# Nanobody substitutions against a DUF6916 family protein

The target is a DUF6916 family protein from Undibacterium, possibly just one domain of it.

Target sequence: MLTMTLPTHPIFLTCINHIFQVQAAANNPIALKLTSVSELRESPASSPTHPIAHFSLIFESDQQEALPQQIYRFDNPTTGLFDMFIVPIGPDPVSRQMRYQAIFN

The site combines strand residues, including Q70, I71, D83 and F85, with the loop residues P68 and Q69 and both chain ends, M1 and N105. Everything said here about structure and binding comes from computed predictions, not measurements.

Starting nanobody: QVQLQESGGGLVQAGGSLRLSCAASGYTGIFYFMGWYRQAPGKEREFVAAINIGGSANYADSVKGRFTISRDNAKNTVYLQMNSLKPEDTAVYYCAAVDLGGGQSFYWGQGTQVTVSS

Numbering is sequential along each chain, not by an antibody scheme. The nanobody's CDR1 covers target F85, CDR2 meets P68 and Q69, CDR3 runs along the target's C-terminal residues, and the framework reaches M1, Q70 and I71. Every substitution is in the binder. Each design is made from, and compared with, the template, the best design so far.

## S56→Y and L100→S

S56 in CDR2 grazes target Q69, while L100 in CDR3 forms a backbone hydrogen bond with target N105. Predicted affinity falls. No reliable complex emerges, and neither substitution can be singled out.

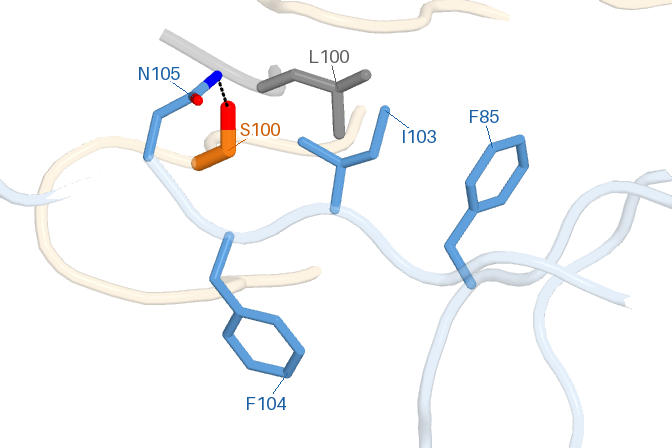
L100→S near target F85 and N105, with the old side chain gray, the new one orange and target residues blue. Here and below, any dashes link polar atoms that lie close in one sampled model; the text counts only contacts that most of the models share.

## N58→D

N58 in CDR2 rests against target P68. This design is predicted to bind better and becomes the template. Aspartate keeps the contact, and binder Q104 now reaches target L6. The residue gains a negative charge with little change in shape, but no new charge pairing explains the benefit.

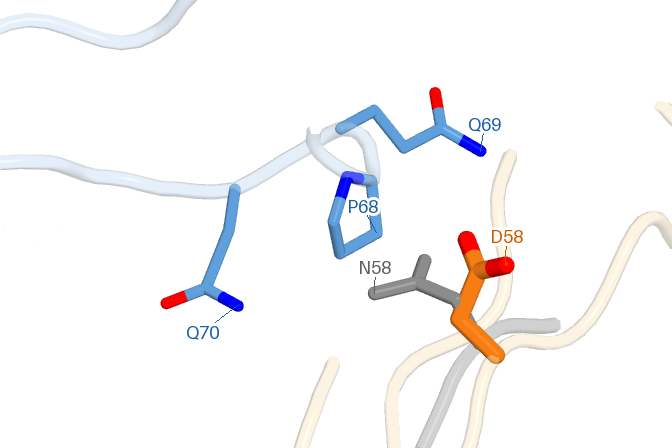
N58→D beside target P68, Q69 and Q70.

## G103→H

G103 in CDR3 hydrogen-bonds to target N105, backbone to backbone. Predicted affinity falls sharply, and the binder's placement becomes uncertain. Glycine fits tight spaces and permits unusual backbone angles, and either property may matter here.

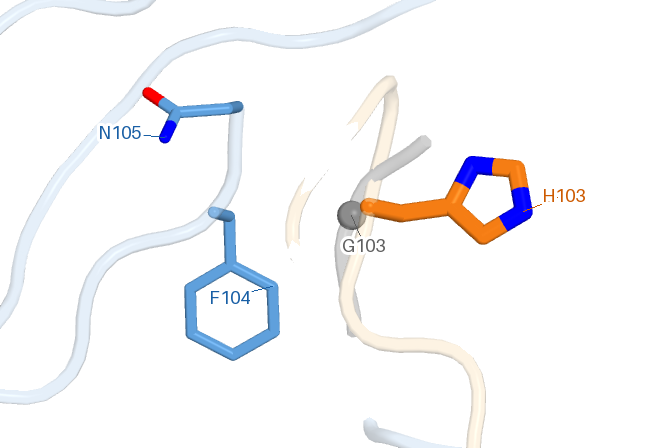
G103→H beside target F104 and N105.

## Y32→F and G101→S

Y32 in CDR1 lies against target F85, and G101 in CDR3 only brushes target N105. The pair is predicted to be neutral, so the template stays. Both contacts persist, suggesting that the tyrosine hydroxyl is dispensable when the ring remains.

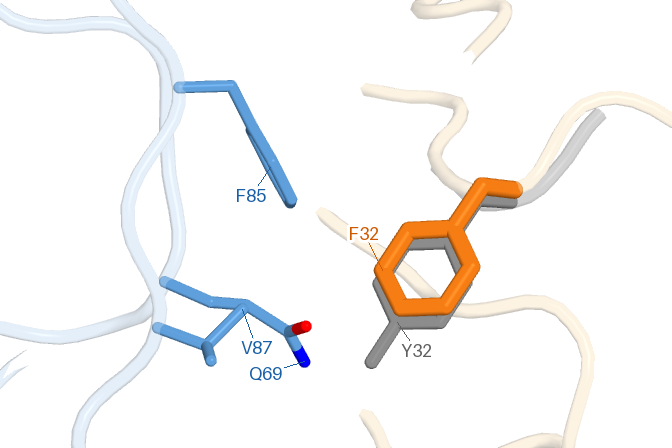
Y32→F near target Q69, F85 and V87.

## G103→F

A nonpolar ring replaces the glycine bonded to target N105. The predicted effect is strongly negative. No dependable binding geometry results, so histidine's polarity is unlikely to be the whole problem at this position.

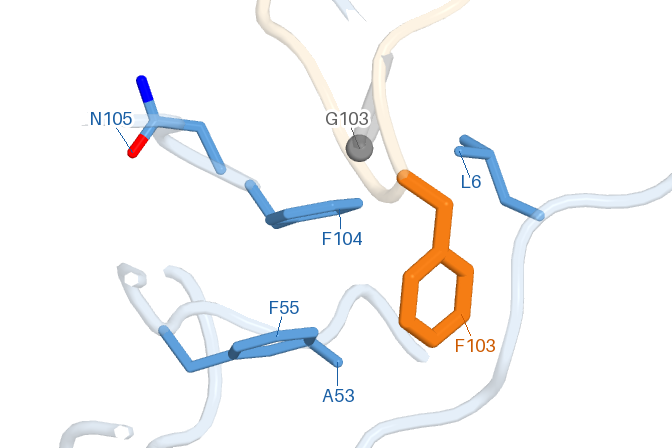
G103→F near target L6, F104 and N105.

## V98→W and G101→Q

In CDR3, V98 sits against target I71 and F85, while G101 skims target N105. The design is predicted to bind much worse and has no settled placement. Tryptophan could crowd a space suited to valine, but glutamine may also contribute.

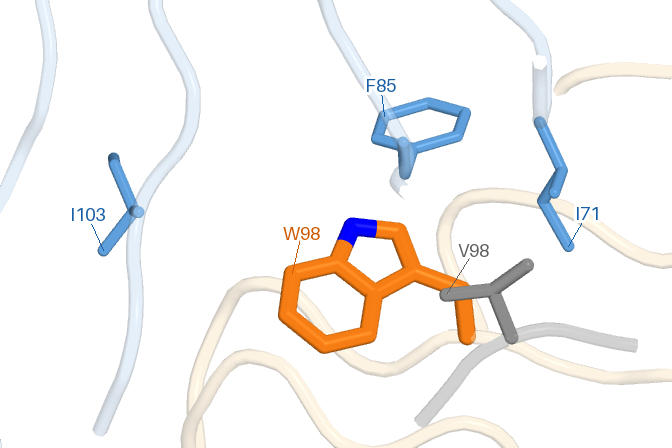
V98→W near target I71, F85 and I103.

## F33→R

F33 in CDR1 contacts target Q69, Q70 and F85. Predicted affinity is far lower with arginine, and no convincing complex forms. A flexible, charged chain is probably a poor substitute for a flat ring against this uncharged patch.

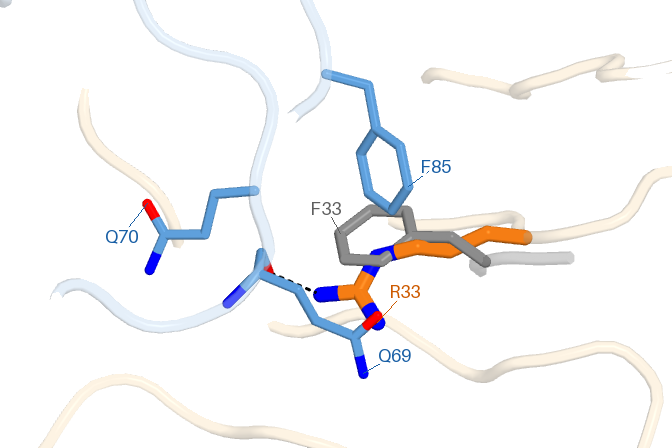
F33→R near target Q69, Q70 and F85.

## L100→M

Methionine replaces the leucine whose backbone binds target N105. This is predicted to be deleterious, leaving the binder's position unresolved. Both residues are hydrophobic, so side-chain shape or flexibility may matter.

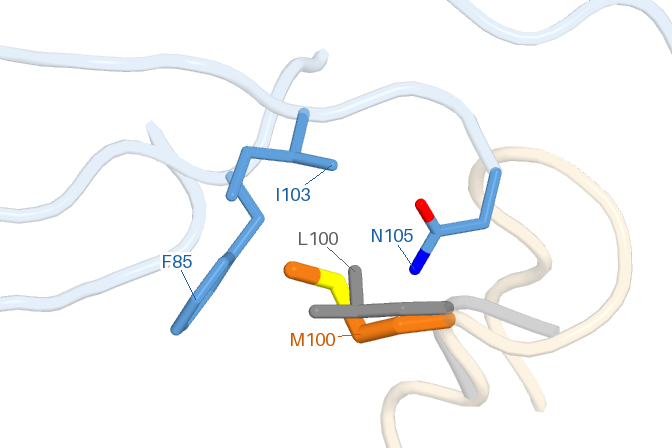
L100→M near target F85, I103 and N105.

## Y32→H and G101→V

Y32 contacts target F85, and G101 lies at the fringe of target N105. Predicted affinity falls, with no trustworthy complex to inspect. Histidine's smaller, polar ring may suit F85 less well, or valine may constrain CDR3; the pair cannot separate these possibilities.

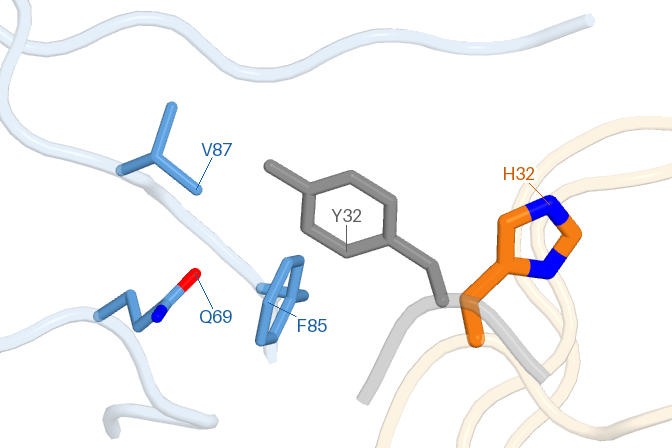
Y32→H near target Q69, F85 and V87.

## G103→S

Serine adds only a small side chain to the glycine that binds target N105. Predicted affinity is much lower, and the docking is unreliable. That so small an addition costs so much suggests a backbone shape peculiar to glycine.

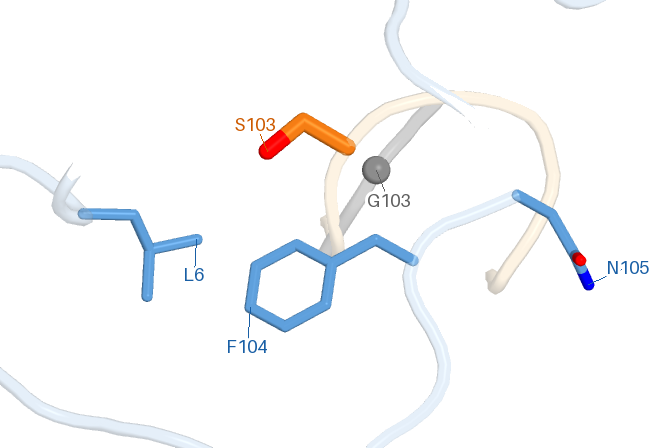
G103→S near target L6, F104 and N105.

## F33→G and D58→N

F33 touches target Q69, Q70 and F85, and D58 touches target P68. The predicted effect is strongly negative, with no credible complex. D58→N alone restores the starting design, which does dock, so losing the ring probably accounts for the additional damage.

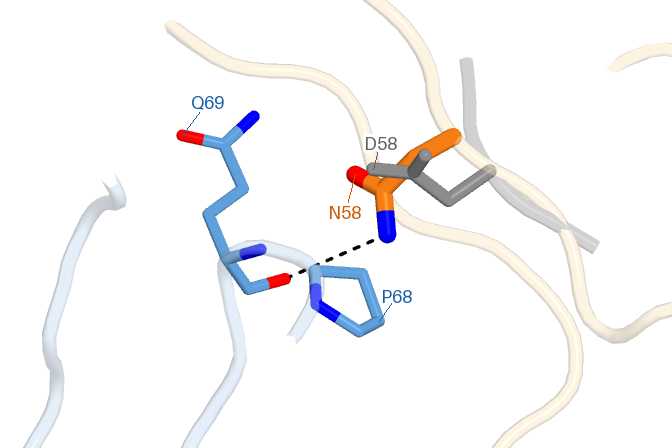
D58→N beside target P68 and Q69.

## L100→F

L100 again offers its backbone to target N105. With phenylalanine, predicted affinity is about unchanged, and the template keeps leucine. The hydrogen bond survives and the ring leans on target F85 and N105, but these added contacts bring no clear advantage.

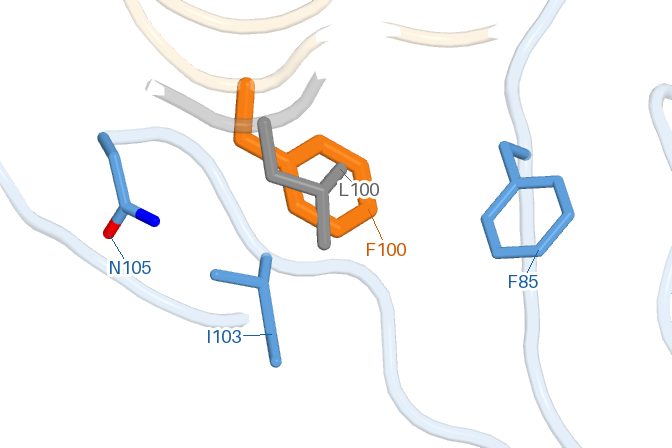
L100→F near target F85, I103 and N105.

## F106→I

F106 in CDR3 lies against target I71, D83 and M84. Predicted affinity rises greatly, making this the new template. Isoleucine keeps all three contacts while the framework engages further: binder Y37 rests on target I71, binder Y94 meets target M1, and binder R45 forms a salt bridge with target D83.

In exchange, binder D58 leaves target P68, and binder F33 and N52 lose their packing and hydrogen bond, respectively, with target Q69. The smaller side chain probably lets the nanobody settle toward its framework side.

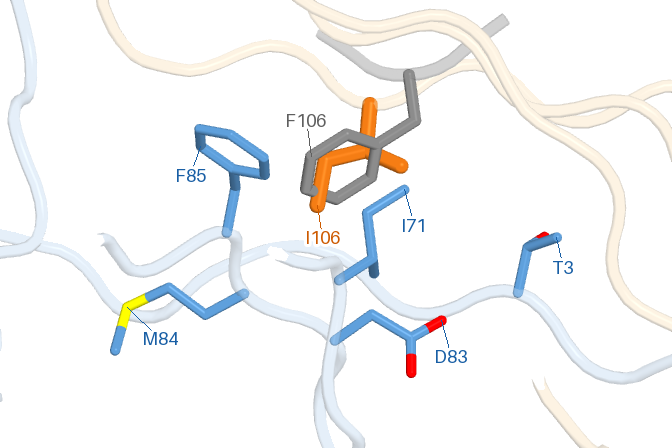
F106→I near target I71, D83 and M84.

## G103→M

In this template G103 still binds the backbone of target N105. The design is predicted to bind worse. Methionine touches target F104, but its own bond to N105 is gone, as is the bond from binder Q104 to the backbone of target I103. Every replacement tried here seems to disturb an arrangement that glycine permits.

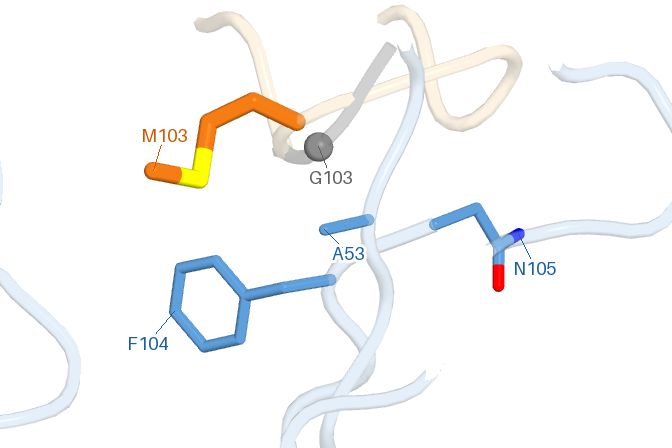
G103→M near target A53, F104 and N105.

## L100→Q and G102→L

The backbone of L100 binds target N105, while G102, also in CDR3, grazes target I52 and N105. Predicted affinity is lower. Q100 has no lasting target contact, and binder W108 loses a hydrogen bond to target D83. L102 rests on N105 and binder Q104 reaches target M84, apparently without compensating. The two substitutions cannot be judged separately.

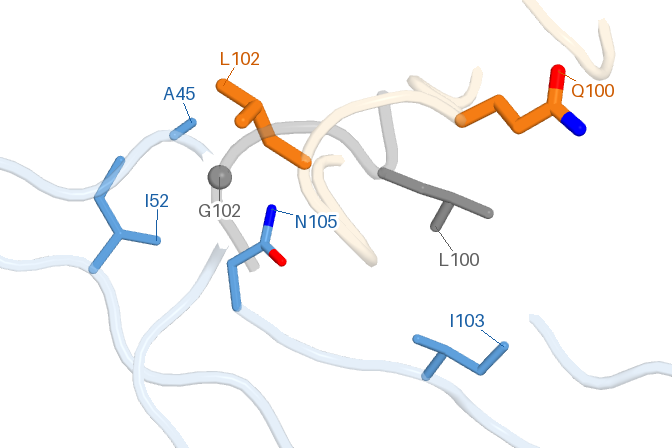
L100→Q and G102→L near target I52, I103 and N105.

## N52→S

N52 in CDR2 now only skims target Q69. The substitution is predicted to be neutral and is not kept. Serine is similarly peripheral. Elsewhere, binder E44 gains a hydrogen bond to target Q23 while binder Q104 loses one to target I103, changes that may offset each other.

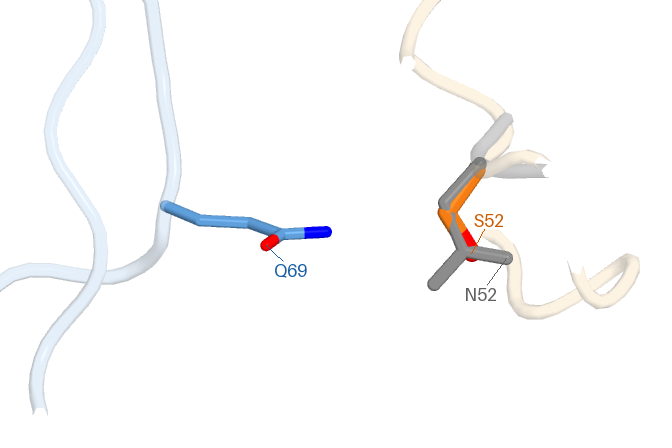
N52→S beside target Q69.

## L100→V

A shorter, beta-branched residue replaces the leucine bonded to target N105. The predicted effect is negative, and valine makes no persistent target contact. Since phenylalanine is tolerated but methionine is not, a bulky nonpolar side chain branching farther from the backbone may best position this loop.

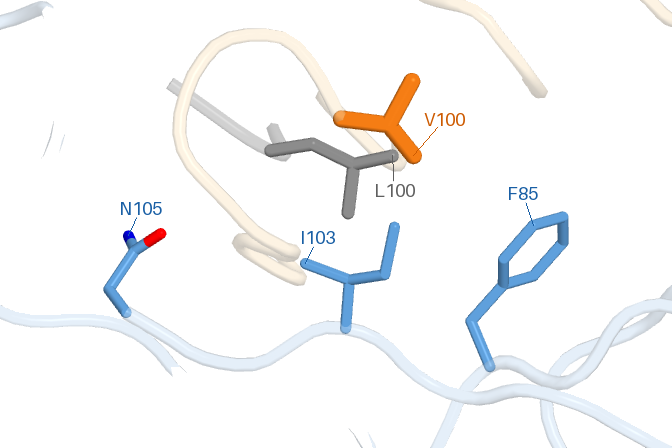
L100→V near target F85, I103 and N105.

## N52→D and S105→H

N52 lightly touches target Q69, and binder S105 in CDR3 has no stable target contact. The pair is predicted to be beneficial and becomes the template. D52 hydrogen-bonds to Q69, while H105 stays off the target. Binder L100 loses one hydrogen bond to target N105, although the resulting model shows their backbones linked. Aspartate is a good acceptor for a glutamine amide, but an indirect effect of histidine cannot be excluded.

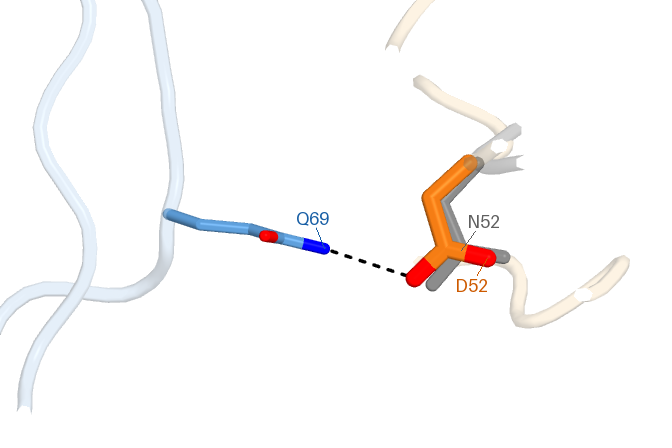
N52→D beside target Q69.

## The resulting nanobody

The best design carries N52→D, N58→D, S105→H and F106→I. Its interface is confidently modelled, and its predicted affinity is far higher than that of the starting nanobody.

Final sequence: QVQLQESGGGLVQAGGSLRLSCAASGYTGIFYFMGWYRQAPGKEREFVAAIDIGGSADYADSVKGRFTISRDNAKNTVYLQMNSLKPEDTAVYYCAAVDLGGGQHIYWGQGTQVTVSS

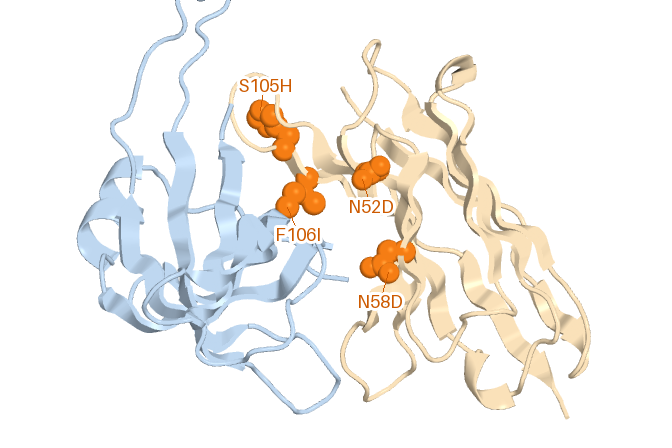
The final complex, with the target pale blue, the binder pale orange and side chains that differ from the start as orange spheres.

## What the target asks of a binder

The predictions favor nonpolar cover over target I71 and F85. The binder supplies it with an aromatic ring at 33, tyrosine or phenylalanine at 32, valine at 98 and, with the largest predicted gain, isoleucine in place of phenylalanine at 106.

At target N105, the predictions favor backbone hydrogen bonds from binder residues 100, 102 and 103, with glycine at 103 and leucine or phenylalanine at 100. Binder Q104 adds bonds to the backbones of target F85 and I103.

Around this core, binder Y37 bonds to the backbone of target I71, and binder R45 and W108 engage target D83, although those positions are untested. Aspartate at binder 58 is favored, but its contact does not last. Aspartate at 52 is supported only together with H105.

The predictions argue against replacing binder G103, removing the ring at 33, or putting methionine or valine at 100. Tryptophan at 98, histidine at 32 and polar residues at 100 warrant caution, though each appears only alongside another substitution.